Researcher: The target is a DUF1488 domain-containing protein from Alcaligenaceae: MGEFAKITQAKYQDGYIRFNWKNKSENRVFEISSEALTETLGAQGSTASELLDAFERGREQITRAVEQSLNTPTDGVTELGSGDFVQN

The starting design is a 92-residue minibinder: SRMIINQIRNVLDELEAYHDAGELSEDVLLDIIKRAHPLIDALDGVMSPSYAPFFRIQYSRLRKAKEGAKNGEDKEEIFEGLKNVLESFFNL

Folding the sequences together gives this model.
């Protein structure tokens, strides 16, 4: 397990990578779909290993996307989509 | 993106056909959501990044509809919410 996946507790779940983000007094839950990982973050395929590898390599882009999304209203899990990664 | 929007329209047409036939079930709703999501993600990927907050809202509405179907919530309310989400892409 890579360092970024360990810090965020990233897991493969039902076609998504789900991960945590600690923001001062708040823990946020995020998801990135297999489609977004393959289309924009360089995943080689849709297996859990391939998606987690892309998640690890995409640390910089994912961090930026998370930070840009913190003001979007949500009732729990925030999904980051392909548009969050195209021009990072 | 015209092709993707047309595919989204086809998904909505199927959803409406199930509804009109009186055959709308939790399983149909979940299948429609599962088929719609990759189309919406593909559209997200070809739009300007300025649309990212718009897409995040639609993903949230899809998740709410999915949870509603799983929890046995009012199918008419779920249908209307899904219809509104799918239609939101027609004029992009």
């Amino acid at each position: 397990m890579g360092e970024f996946a360990k810090i965020t507790q990233a897991k493969y779940q039902d076609g998504y990578i789900r991960f945590n983000w600690k923001n001062k007094s708040e823990n946020r839950v995020f998801e990135i779909s297999s489609e977004a990982l393959t289309e924009t973050l360089g995943a080689q395929g849709s297996t859990a290993s391939e998606l987690l590898d892309a998640f690890e390599r995409g640390r910089e882009q994912i961090t930026r996307a998370v930070e840009q999304s913190l003001n979007t209203p949500t009732d729990g899990v925030t999904e980051l989509g392909s548009g969050d990664f195209v021009q990072n | 993106s015209r092709m993707i929007i047309n595919q989204i329209r086809n998904v909505l047409d199927e959803l409406e056909a199930y509804h009109d036939a009186g055959e709308l079930s939790e399983d149909v709703l979940l299948d429609i959501i599962k088929r719609a999501h990759p189309l919406i993600d593909a559209l997200d990927g070809v739009m300007s990044p300025s649309y990212a907050p718009f897409f995040r809202i639609q993903y949230s509405r899809l998740r709410k509809a999915k949870e509603g179907a799983k929890n046995g919530e009012d199918k008419e309310e779920i249908f209307e919410g899904l219809k509104n989400v799918l239609e939101s892409f027609f004029n992009l």

Where do they meet?

Modeller: Binder helices 2 and 3 lie against a largely polar, acidic surface. From helix 2, H37 reaches the target's Y16 and E79, P38 and D41 rest on its E35, and D44 meets its G81 to G83 stretch. From helix 3, R56 pairs with target D84, while P49, Y59 and R63 add packing. All structures and outcomes here are computed, and none is a measurement.

Researcher: Would the R63Q mutant be preferred over the starting design for engaging the target?

Modeller: No, the starting design is predicted to bind far better. R63, on helix 3, lies against target V77. Glutamine is shorter and uncharged, and the mutant has no reliable bound pose. Arginine's reach or its charge may matter on this acidic surface.

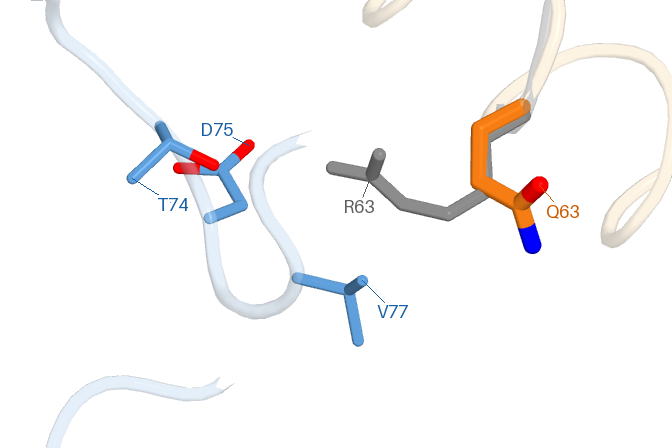
R63Q is overlaid on the earlier pose near target T74, D75 and V77, with the old side chain gray, the new one orange and target residues blue. In every panel, a dashed line is a polar contact in that particular model; a bond that most other predictions lack is treated as absent in the text.

Researcher: Is D41P harmful or helpful to the complex?

Modeller: Very harmful, by prediction. D41, in helix 2, rests on target E35 and hydrogen bonds to S82, including its backbone. With proline, the binder cannot be placed with confidence. Proline cannot make those bonds and probably distorts the helix too.

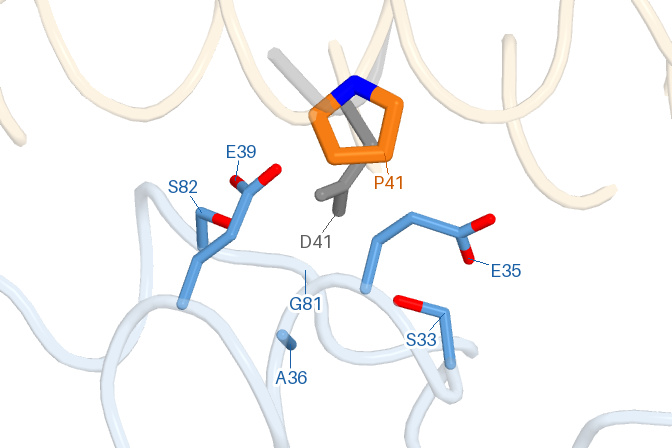
D41P is shown with target E35, E39 and S82.

Researcher: I only have budget for mutants that improve binding. Does A42G qualify?

Modeller: It qualifies; predicted binding goes up, and this becomes the working design. On helix 2, A42 only grazes target E39, and glycine only grazes E35, so direct contacts don't explain the gain. Elsewhere, binder S60 gains a hydrogen bond to target D75, and binder D41 escapes the like charge of target E39, although binder D44 nears target D84. A small shift in seating may be responsible.

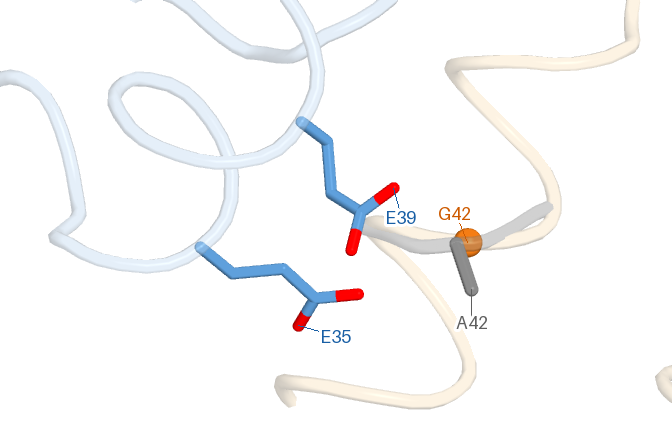
A42G is shown with target E35 and E39.

Researcher: Would H37D+G45L bind more weakly than the working design, or more strongly?

Modeller: Far more weakly, the prediction says. Both positions are on helix 2: H37 hydrogen bonds to target Y16 and E79, while G45 just brushes S82, G83 and V86. No convincing complex emerges for the mutant. Aspartate could be repelled by E79, and leucine could fit its polar surroundings poorly, but the effects can't be separated.

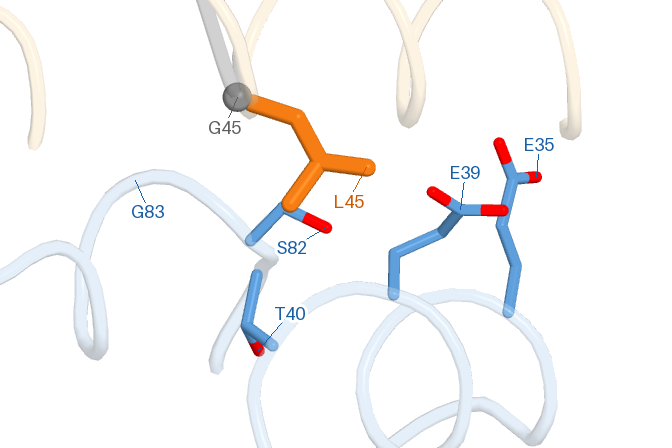
G45L is overlaid on the earlier pose near target E39, T40, S82 and G83.

Researcher: Would D41S be preferred over the working design?

Modeller: Yes, it is predicted to bind far better, so the working design now carries D41S+A42G. Aspartate bonds to target S82 but holds a negative charge beside E35. Serine keeps the packing on E35 and a bond to S82, and adds a hydrogen bond to target E39. Binder D44 also settles against target S82 and away from D84, while binder S60 loses its bond to D75. The likely benefit is hydrogen bonding without charge repulsion.

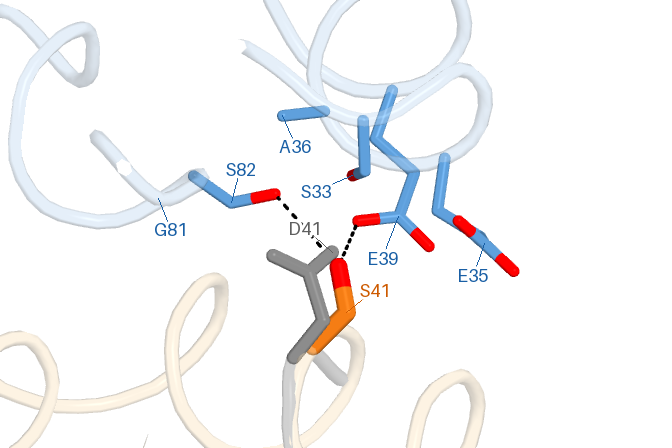
D41S is shown with target E35, E39 and S82.

Researcher: Does S41M harm or help the complex?

Modeller: It does great harm to predicted binding. Serine's hydrogen bonds to target E39 and S82 depend on a hydroxyl that methionine lacks, and the mutant finds no dependable pose. A long, nonpolar side chain seems ill suited to this polar spot.

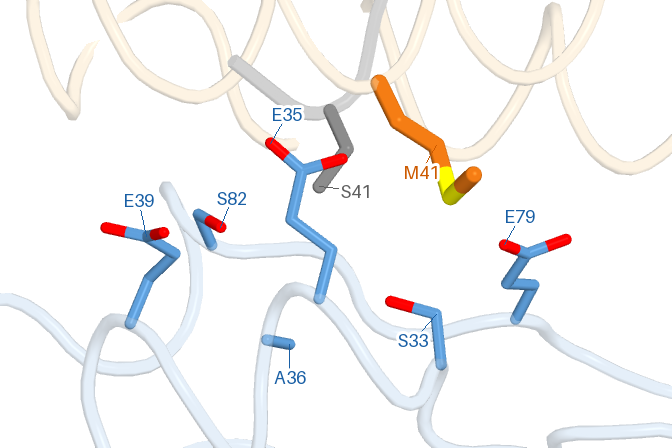
S41M is shown with target E35, A36, E39 and S82.

Researcher: Does G42A+G45H earn a place in my budget?

Modeller: It does; modelled binding goes up. The restored alanine, like the glycine, hardly reaches target E39. H45 packs against target E39, T40 and S82, where G45 makes only glancing contacts. On helix 3, A52 gains packing on target G83 and D84, and R56 on D84, though binder S41 loses its bond to S82. Histidine plausibly fills unused space, but the substitutions arrive together, so neither gets sole credit. The working design is now the starting sequence with D41S+G45H.

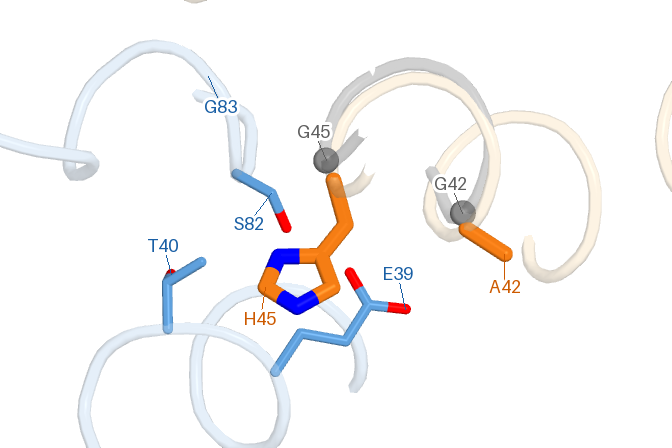
G42A+G45H is shown with target E39, T40, S82 and G83.

Researcher: Would R56V+R63A weaken binding or strengthen it?

Modeller: It is expected to weaken it greatly. On helix 3, R56 forms a salt bridge with target D84, hydrogen bonds to T72 and lies against S69. R63, though near target R18, now forms a salt bridge with E31 as well as touching V77. The mutant has no trustworthy pose, perhaps because two short, nonpolar side chains can replace neither bridge.

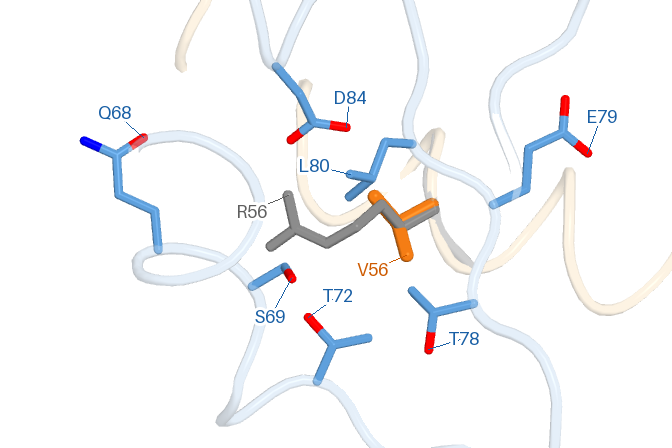
R56V is overlaid on the earlier pose near target S69, T72 and D84.

Researcher: Would H37F+P49T be a better choice than the working design?

Modeller: No, the working design is predicted to bind far better. H37 now hydrogen bonds to target Y16, E35 and E79, and P49, on helix 3, rests against target V86. The mutant's placement is uncertain. Phenylalanine offers a ring without hydrogen-bonding atoms, and threonine may alter the local backbone or packing. Either could be responsible.

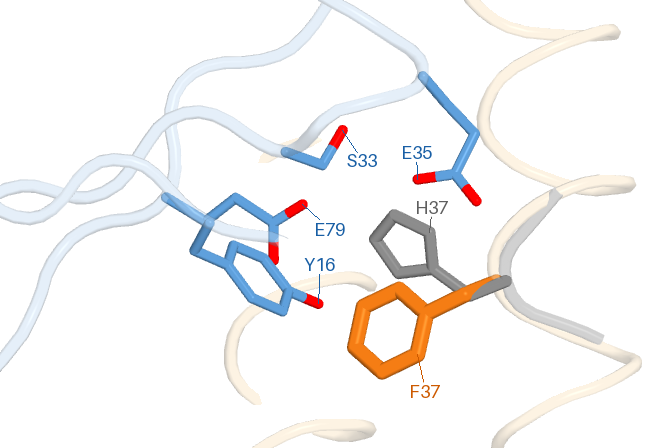
H37F is overlaid on the earlier pose near target Y16, E35 and E79.

Researcher: Is R56L harmful or helpful?

Modeller: Very harmful in the prediction, with no credible bound arrangement. Leucine might mimic some of arginine's packing against target S69 and D84, but it cannot supply the hydrogen bond to T72 or the salt bridge to D84. Since R63 is still present, this suggests that the long, charged side chain at 56 matters in itself.

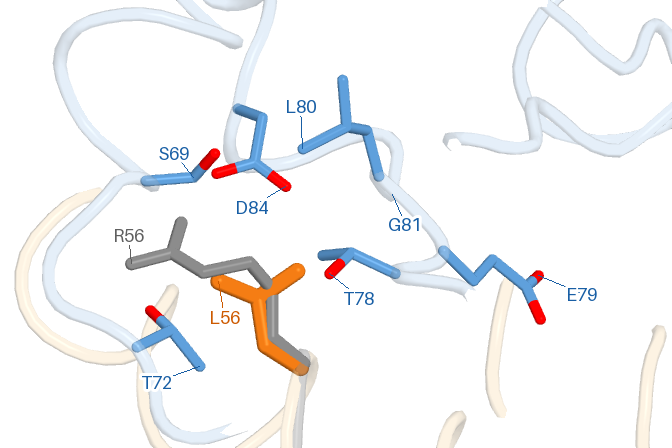
R56L is overlaid on the earlier pose near target S69, T72 and D84.

Researcher: If I pay only for improved binding, does Y59R+R63M qualify?

Modeller: It doesn't; computed binding drops sharply. Y59, on helix 3, lies across target E79 and G81, while R63 engages E31 and V77. The mutant yields no reliable complex. Net charge is unchanged, so charge alone appears insufficient. Its placement, the tyrosine ring or both may matter.

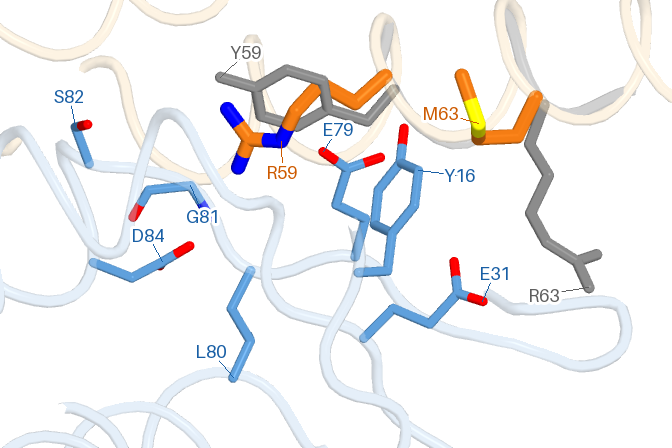
Y59R+R63M is overlaid on the earlier pose near target E31, E79 and G81.

Researcher: Would H45K bind more weakly or more strongly than the working design?

Modeller: More weakly, as modelled. Lysine keeps the packing against target E39 and S82 and adds a hydrogen bond to the E39 backbone, but it loses histidine's contact with T40. The ring's shape may suit this patch better than a flexible, positive chain, even beside an acidic residue.

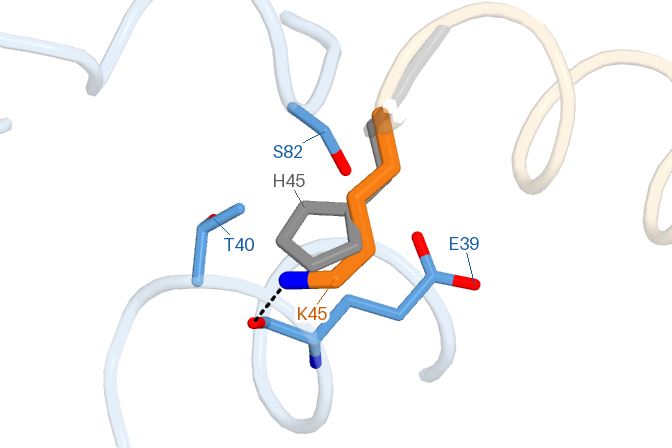
H45K is shown with target E39, T40 and S82.

Researcher: Would S41N be preferred for engaging the target?

Modeller: No, predicted binding is far better with serine. Asparagine keeps the packing on target E35 and the hydrogen bond to E39, and even adds one to S82. However, binder H45 loses its packing on target T40, and binder R56 its packing on D84. The larger side chain may nudge the binder out of place, though the contacts don't fully explain so large a drop.

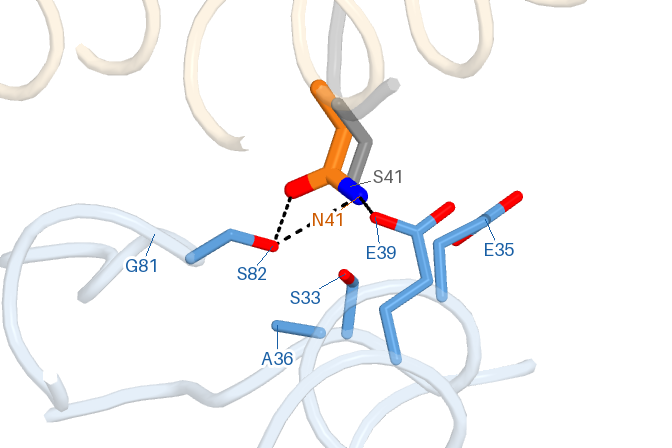
S41N is shown with target E35, E39 and S82.

Researcher: Is S41L harmful or helpful to the complex?

Modeller: It is predicted to be very harmful. Serine tucks against target E35 and bonds to E39, whereas leucine brings bulk with no polar group, and no clear pose results. Together with methionine and asparagine, it suggests that there is little room here.

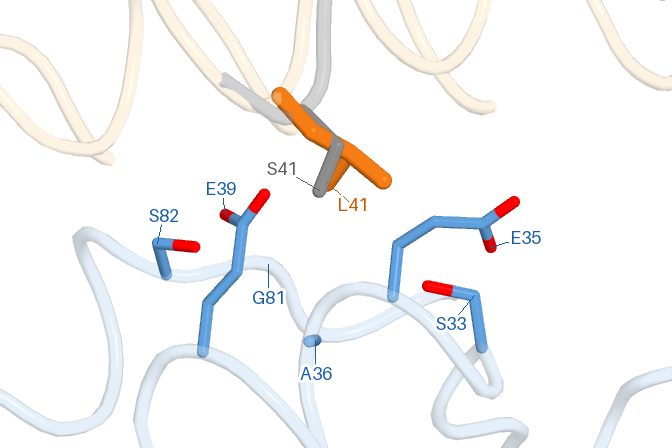
S41L is shown with target E35, A36, E39 and S82.

Researcher: Does D44E meet my requirement of improved binding?

Modeller: It doesn't; expected binding falls steeply. D44, on helix 2, packs against target G81 and S82 and hydrogen bonds to the backbone of S82 and G83. Glutamate keeps the charge, yet the pose becomes uncertain. Backbone groups have little freedom to move, so one extra carbon probably carries the carboxylate past them.

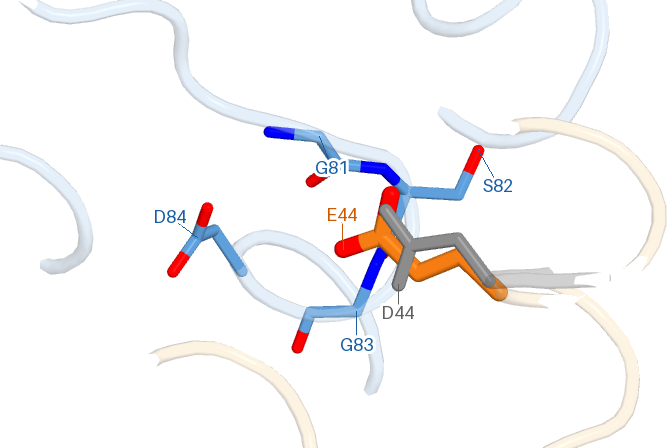
D44E is overlaid on the earlier pose near target G81, S82 and G83.

Researcher: Would H37Q make binding weaker or stronger?

Modeller: Much weaker, by prediction. Histidine bonds to target Y16, E35 and E79 while packing against E79. Glutamine can also form hydrogen bonds, but this mutant cannot be positioned reliably. The site may need polar atoms held in histidine's particular ring geometry.

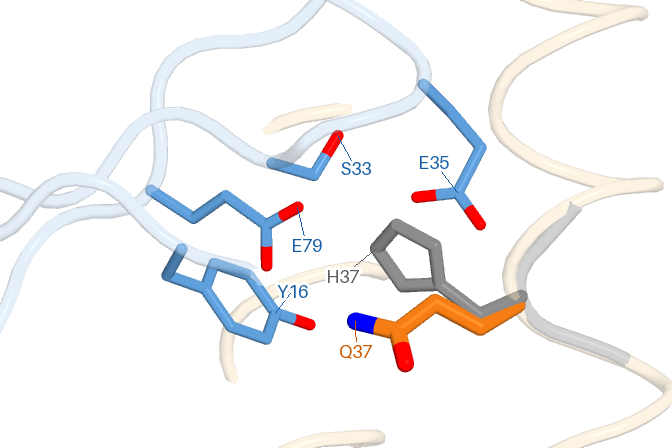
H37Q is overlaid on the earlier pose near target Y16, E35 and E79.

Researcher: Would P38F be preferred over the working design?

Modeller: No, the working design is expected to bind far better. P38, on helix 2, sits against target E35, and phenylalanine leaves no convincing pose. A large aromatic ring may crowd that glutamate, or proline may help shape this part of the helix.

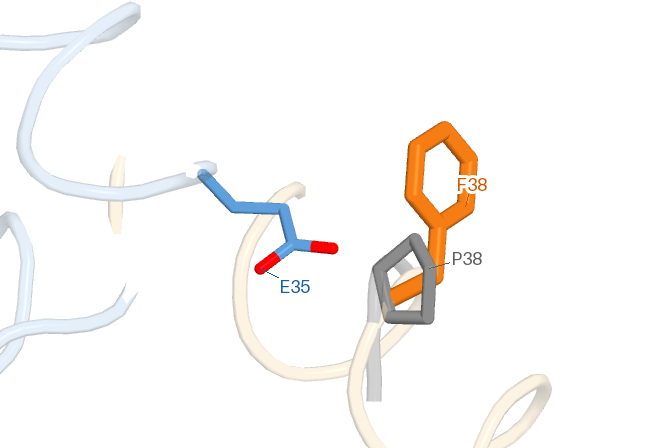
P38F is overlaid on the earlier pose near target E35.

Researcher: Which design comes out best overall?

Modeller: The one carrying D41S+G45H, with position 42 back at alanine. It is predicted to bind far better than the starting design, and its interface is modelled with confidence. Its sequence is: SRMIINQIRNVLDELEAYHDAGELSEDVLLDIIKRAHPLISALDHVMSPSYAPFFRIQYSRLRKAKEGAKNGEDKEEIFEGLKNVLESFFNL

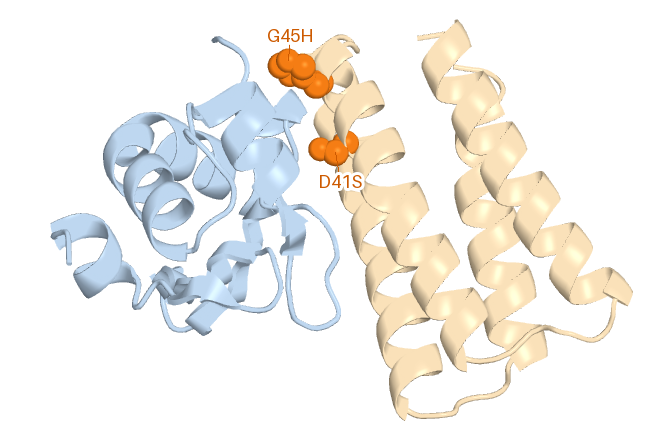
The whole final complex is shown with the target pale blue, the binder pale orange and the side chains that differ from the start as orange spheres.

Researcher: So what does this target want from a binder?

Modeller: The predictions favor closely fitted polar side chains. On binder helix 2, that means histidine at 37 for target Y16, E35 and E79, compact proline at 38, and small, neutral serine at 41 beside E35 and E39. Aspartate suits 44, facing the backbone of target S82 and G83, and histidine is favored over lysine at 45, against E39, T40 and S82.

On helix 3, they favor arginine at 56 for target T72 and D84, and at 63 for E31 and V77. Binder P49 and Y59 supply packing and seem worth keeping, though neither is changed alone.

They argue against negative charge, bulk or proline at 41, a large aromatic ring at 38, and giving up either arginine. Even substitutions that look conservative, such as D44E and H37Q, are predicted to cost a great deal.